Designing a minibinder for a Novosphingobium oxidase family protein

How can a pair of helices hold on to a surface of strands and loops where greasy side chains lie among hydroxyls, backbone groups and charges? The binder has to cover the nonpolar patches while leaving the polar groups either a partner or access to water. That is the problem posed by this site on a pyridoxamine 5'-phosphate oxidase family protein from Novosphingobium sp.

The target sequence is: MKPEIRDAFWQALARSPIVMLRLAGAGERTEHALANPMTAQIDSNAAGCVWFFMSRDSALAAGGPAQADFSATGHDVFAVLEGELVEEVDPAVFDRFFTEEVAAWFVGDKASDEALLMRFDIANAEVWMKDLWVSGLLRCLTGQAQQKGDHDSGPIS

The starting design, a 69-residue minibinder, is: SDDSEELKKILKILEKILDIFQKILKGLFKEIKENGDDPELIKIFGKLFDKKMKVNDIAYDVYMKLASN

Modelled complex:
Amino acid sequence: MKPEIRDAFWQALARSPIVMLRLAGAGERTEHALANPMTAQIDSNAAGCVWFFMSRDSALAAGGPAQADFSATGHDVFAVLEGELVEEVDPAVFDRFFTEEVAAWFVGDKASDEALLMRFDIANAEVWMKDLWVSGLLRCLTGQAQQKGDHDSGPIS
Amino acid sequence: SDDSEELKKILKILEKILDIFQKILKGLFKEIKENGDDPELIKIFGKLFDKKMKVNDIAYDVYMKLASN
Repeated sequence: MKPEIRDAFWQALARSPIVMLRLAGAGERTEHALANPMTAQIDSNAAGCVWFFMSRDSALAAGGPAQADFSATGHDVFAVLEGELVEEVDPAVFDRFFTEEVAAWFVGDKASDEALLMRFDIANAEVWMKDLWVSGLLRCLTGQAQQKGDHDSGPIS
Repeated sequence: SDDSEELKKILKILEKILDIFQKILKGLFKEIKENGDDPELIKIFGKLFDKKMKVNDIAYDVYMKLASN
């Protein structure tokens, strides 16, 4: 993936980290695993994945092949991410993301026991970009002929 | 005026529609988290999110037509 499209995606996600997350590839048995709005946790040093906190009784907790759909608040970037959802087992990673704000999503005295951290390992990303943050400076270049334009797919890292 | 001016007007309308979707989705997300992930609110959110994605795609096509001129 072109570096400028990749960087635009990560910047847009960081500003508004809500995605629609769903398990993929399973027939009727995943119907009750409806797409859920999830808040992505992001580590700039780990550009191949994002993380999601969820309840252990979430249908998404089953893991496996998954899709995350993203639409930026500025409408300049949208994306479809495909990958695999797996439990994050490293307690240091859990503790890094488990802030008081996140803890408030989970009820009771055992919030850390109720919260499950899942890692979404991104295998492919299709990203459309209207180039608006760059084209906030470069809008005058929108008349340039680009056959492929501001659309790319591939590994996100 | 030319076709390029009409496309610019269409794009501005689509961006306003996207703004409206985003404001509604932001408010719905807050309600979902405040109401224990209410399944009816999640269903409504998902339908609106999918519509926003479709309007994003249309706006992208209009943008690309303008960029190719």

Every structure and every effect on binding described here comes from computation, with none measured in the laboratory.

At the start, the binder's helix 1 sets L18, D19 and Q22 against the target loop carrying H75, and F29 against target I18 and P37. Helix 2 lies across the strands, with F45 and F49 on target M20, K52 and N56 at target S71, and Y60 on target F78 and W128. Each variant is made from the working design, meaning the best so far, and compared with it.

What happens when D57E lengthens an acid on helix 2? Predicted binding is about the same. The aspartate only grazes target F78, while glutamate rests against it, and binder K52 gains a hydrogen bond to target H75. Extra reach with the same charge seems to offer little, and the edit is not kept.

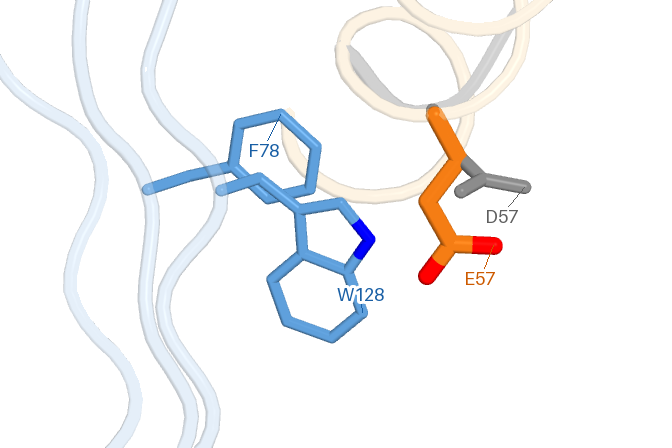
D57E is shown near target F78 and W128, with the old side chain in gray, the new one in orange and target residues in blue. Throughout, dashed lines are the polar contacts of just the one model drawn; only those that persist from model to model count as bonds in the text.

How does Y60I, farther along that helix, fare? It is predicted to impair binding severely. Tyrosine lies against target F78, W128 and D150. Isoleucine keeps the aromatic neighbours but trades D150 for L137, and binder M53 leaves target S71. A short, branched chain probably covers this patch less well than a broad ring.

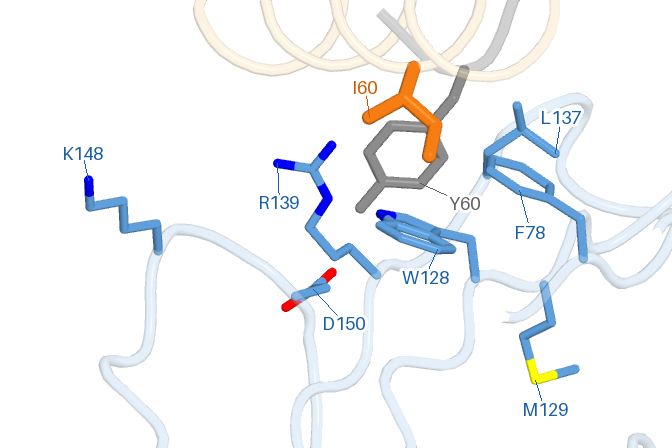
Y60I is shown with target F78, W128, L137 and D150.

What does reversing a charge on helix 1 with E15R do? A large reduction in affinity is expected. Glutamate forms a salt bridge with target K130, whereas the variant cannot be placed reliably on the target. Arginine might repel that lysine, though the loss of the acid may itself be what matters.

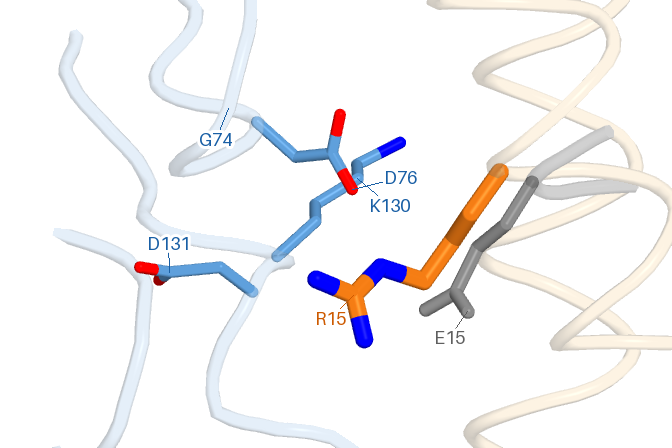
E15R is shown near target D76, K130 and D131.

What if G46L adds a side chain to helix 2? This is predicted to impair binding greatly. Glycine just brushes target M20, and with leucine no dependable complex emerges. The helix may pass too close to the strands here to leave room for bulk.

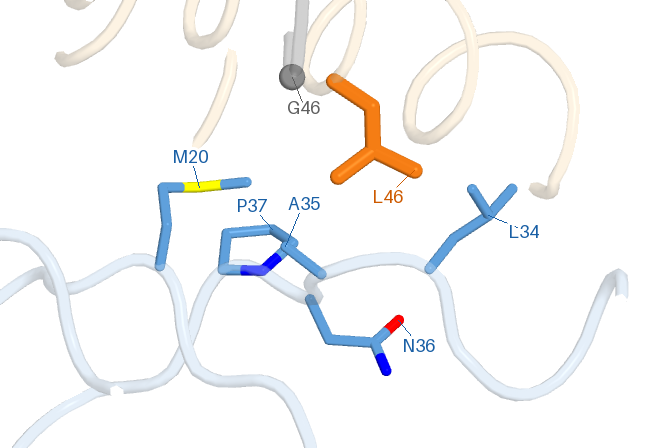
G46L is shown with target M20, A35, N36 and P37.

How do I42L and K52R, both on helix 2, work together? The pair is expected to reduce affinity sharply. Before the edits, I42 touches target P37, and K52 hydrogen bonds to target S71 and the backbone of A72. Afterwards the binder's position is uncertain. Both edits preserve chemical class but alter shape, and this variant cannot divide the blame.

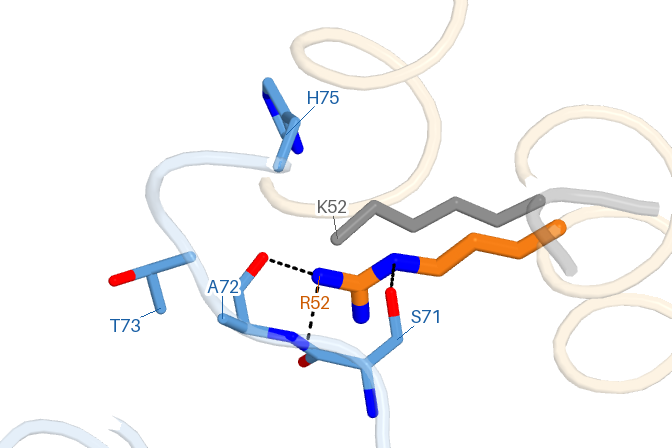
K52R is shown beside target S71, A72, T73 and H75.

And K52H combined with A67D? Predicted binding is badly impaired, with no trustworthy arrangement of the two proteins. Histidine may be unable to reproduce the lysine's bonds to target S71 and A72. Binder A67, near the end of helix 2, has no steady target contact, but aspartate is a poor helix former and could also contribute.

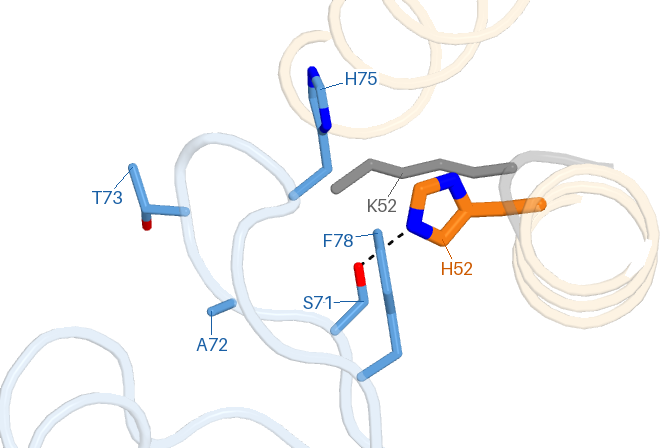
K52H is shown with target S71, A72, H75 and F78.

What comes of placing a methionine on each helix, with D19M and F45M? Affinity is expected to fall steeply. D19 hydrogen bonds to target H75, and F45 covers target M20 and P37; the variant's contacts cannot be assigned with confidence. It gives up both a polar side chain and a rigid ring, and either loss could be responsible.

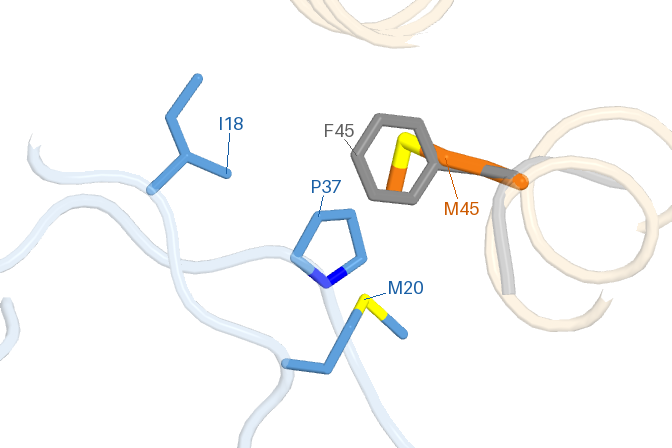
F45M is shown near target I18, M20 and P37, with the variant overlaid on the earlier design's pose.

What about Q22I with F49L? These edits are predicted to impair binding heavily, and they leave the binding mode unresolved. Q22 on helix 1 leans on target T73 and H75, while F49 on helix 2 spans target M20, D69, F70 and S71. Leucine plausibly underfills that wide patch, but its effect is not separated from that of Q22I.

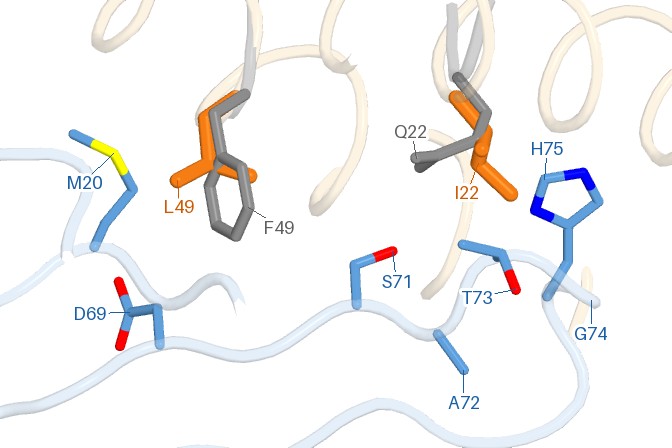
Q22I and F49L are shown with target M20, D69, S71, T73 and H75.

What does K52R do alone? It is expected to reduce affinity, though less drastically than when paired with I42L. Arginine keeps the bonds to target S71 and A72 and adds one to the S71 backbone, and binder D50 gains a hydrogen bond to target H32. However, binder Q22 slips off target H75, and binder M53 off target S71. Accommodating the larger group may cost more than the new bonds repay.

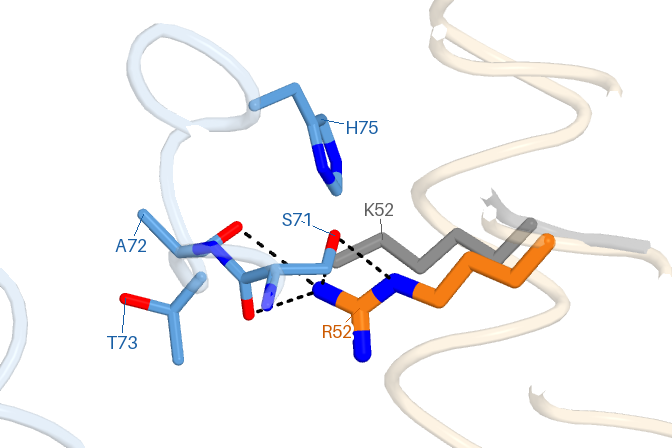
K52R is shown with target S71, A72, T73 and H75.

How does an uncharged chain of similar length, K52M, compare? Here the predicted impairment is large, and the binder finds no clear placement. Methionine lacks the ammonium group that bonds to target S71 and A72, which suggests that length alone does not replace lysine in this design.

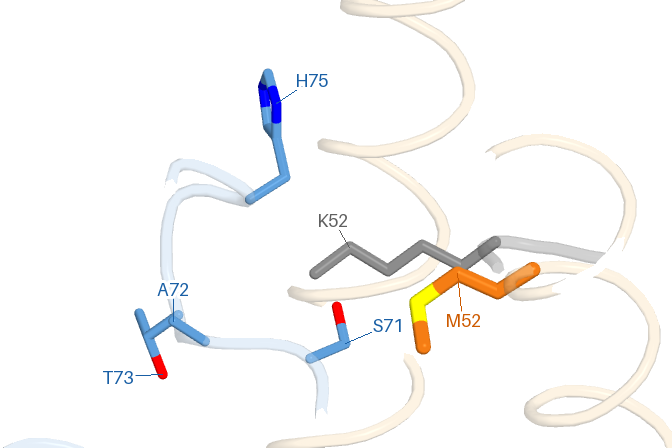
K52M is shown next to target S71, A72, T73 and H75.

What if E15Q simply neutralizes the acid on helix 1? This is expected to reduce affinity greatly. Glutamine has nearly the same shape but cannot form the salt bridge to target K130, and no reliable complex results. Taken with E15R, this points to a useful negative charge, at least in the starting design.

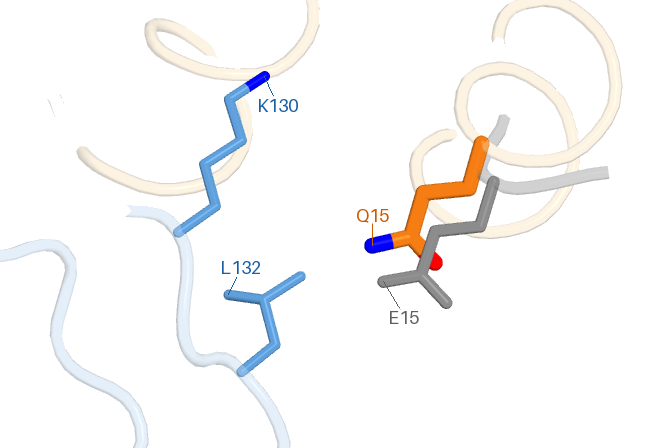
E15Q is shown near target K130 and L132.

Where do Y60R and A67Q lead? Together they are predicted to impair binding. Arginine still lies on target F78 and W128 but exchanges D150 for W133, and binder K52 gains a hydrogen bond to target H75. Binder position 67 has no stable contact before or after, so losing the tyrosine is the likelier cause, although it is not isolated.

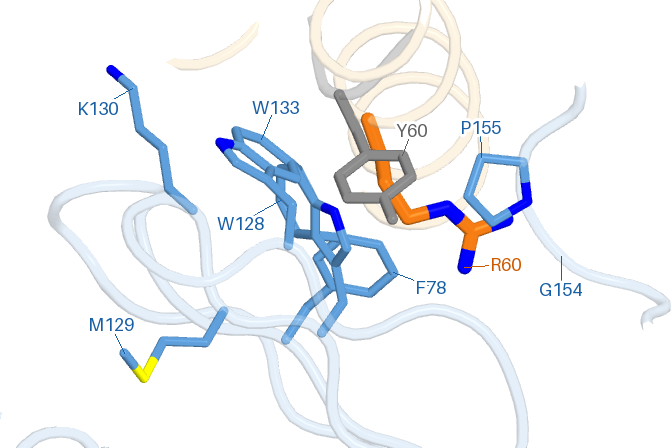
Y60R is shown with target F78, W128 and W133.

What does an aromatic ring do in the middle of helix 2, as in K52Y? A severe loss of affinity is predicted. The lysine's hydrogen bonds to target S71 and A72 give way to an interface too uncertain to read. A bulky, rigid ring may fit poorly where this strand meets the loop.

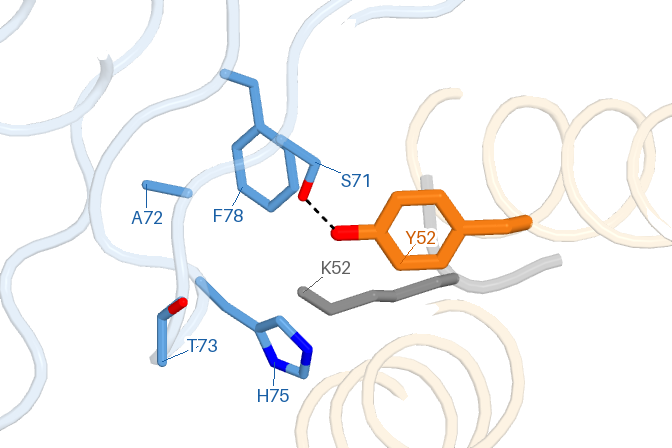
K52Y is shown with target S71, A72, H75 and F78.

What follows when F45Y adds a hydroxyl to a ring on helix 2? The edit is predicted to improve binding, and it enters the working design. Tyrosine covers target M20 and P37 just as phenylalanine does, preserving a flat face well suited to methionine and proline. The contacts do not explain the gain.

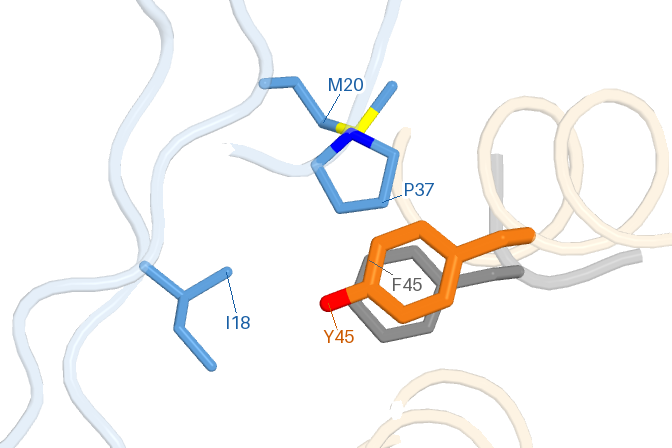
F45Y is shown against target I18, M20 and P37.

How does the charge reversal D57R play out? It is expected to enhance affinity and is carried forward with F45Y. Aspartate scarcely reaches target F78 and W128, whereas arginine lies against both. Binder K52 also gains a hydrogen bond to target H75, and binder N56 one to that residue's backbone. Arginine generally suits aromatic faces, but the benefit could equally come from removing an acid beside them.

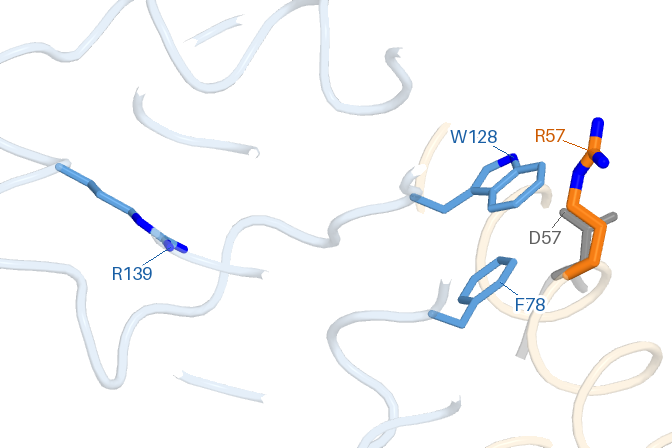
D57R is shown with target F78, W128 and R139.

What is the effect of two smaller side chains, F29L and K52V? Predicted affinity hardly moves, and neither edit is kept. Leucine on helix 1 retains the contacts with target I18 and P37. Valine loses the lysine's hydrogen bonds and only skims target S71. Binder E15, I42 and F49 also part from target K130, P37 and S71, respectively.

In exchange, binder D19 settles against target H75, and binder Y60 meets target H151 and hydrogen bonds to its backbone. These gains may offset the losses, so the need for lysine appears to depend on both its replacement and the rest of the design.

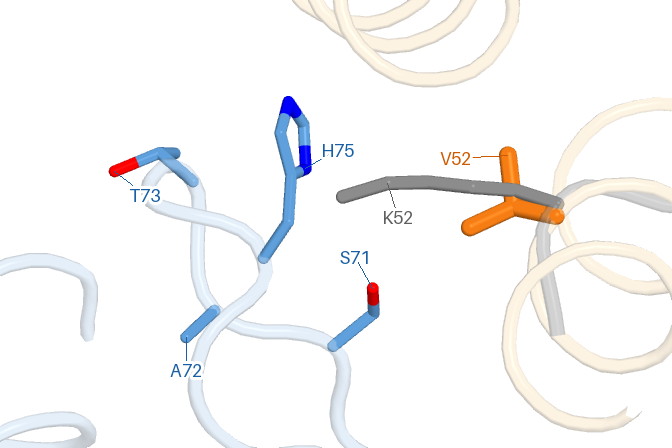
K52V is shown near target S71, A72, T73 and H75.

What do K8I and N56D bring? The combination is predicted to improve binding, and both edits join the working design. Position 8 on helix 1 has no lasting target contact in either form. On helix 2, aspartate keeps the hydrogen bond to target S71 and the contact with F78, but drops the bond to the H75 backbone. Binder K52 loses its bonds to target A72 and H75, and binder E15 its salt bridge to target K130. These losses leave the improvement unexplained, and neither edit can be credited alone.

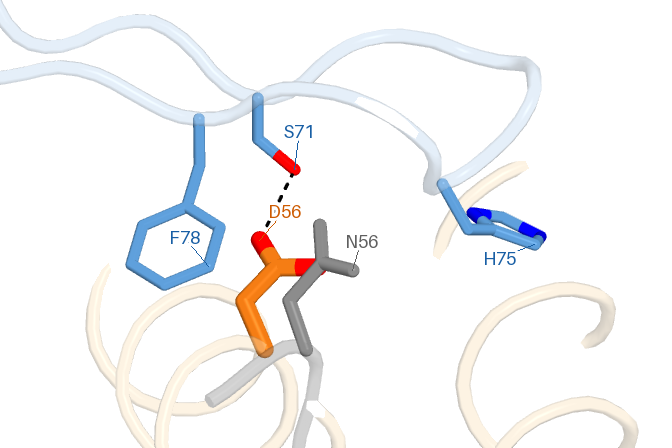
N56D is shown with target S71, H75 and F78.

How does K52Y behave in this new setting, alongside A59G? The pair is expected to reduce affinity substantially. Tyrosine keeps a hydrogen bond to target S71 and presses against it, while binder F49 loses its contact there. Binder position 59 shifts from a faint touch on target K130 to one on W133. New contacts from binder E15, Q22 and L66 to target W133, H75 and C140, respectively, do not compensate. The ring may crowd its neighbours, and glycine may loosen helix 2.

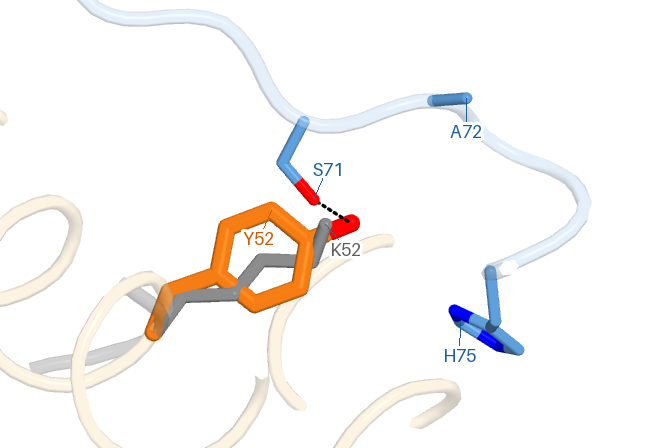
K52Y is shown beside target S71, A72 and H75.

What if R57A trims the arginine back? Binding is predicted to stay much the same, and the working design keeps R57. Alanine gives up target W128 and only just reaches F78, so the arginine's packing seems dispensable. Since glutamate performs like aspartate and alanine like arginine, the earlier gain probably owes most to removing the negative charge.

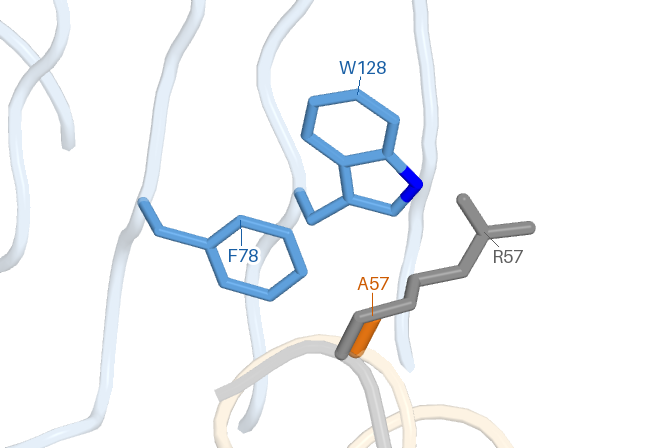
R57A is shown near target F78 and W128.

Which design comes out best overall? It carries K8I, F45Y, N56D and D57R, has a confidently modelled interface, and is predicted to bind far better than the start.

Its sequence is: SDDSEELIKILKILEKILDIFQKILKGLFKEIKENGDDPELIKIYGKLFDKKMKVDRIAYDVYMKLASN

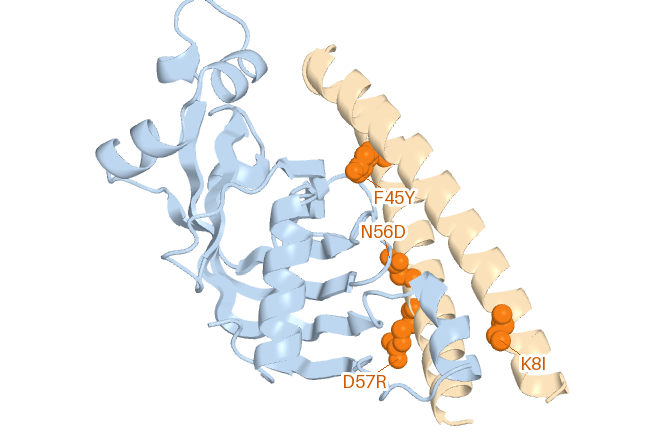
The whole final complex is shown with the target in pale blue, the binder in pale orange and side chains that differ from the start as orange spheres.

What, then, does this target want from a binder? The predictions favor aromatic side chains along helix 2: tyrosine at 45 over target M20 and P37, tyrosine at 60 over target F78, W128, D150 and H151, and probably phenylalanine at 49 between target M20 and S71. Binder F29, I42 and M53 extend the nonpolar face, and Y63 reaches target K130 and Q147. The target's polar groups find partners too, with binder D19 bonding to H75, and binder K52 and D56 to S71.

The predictions also favor glycine over leucine at binder position 46, and arginine or alanine over an acid at 57. Glutamate is the best-supported choice at 15, although its salt bridge is absent from the final model. At 52 they favor keeping lysine, with valine tolerated in one paired variant, and avoiding arginine, methionine or an aromatic ring.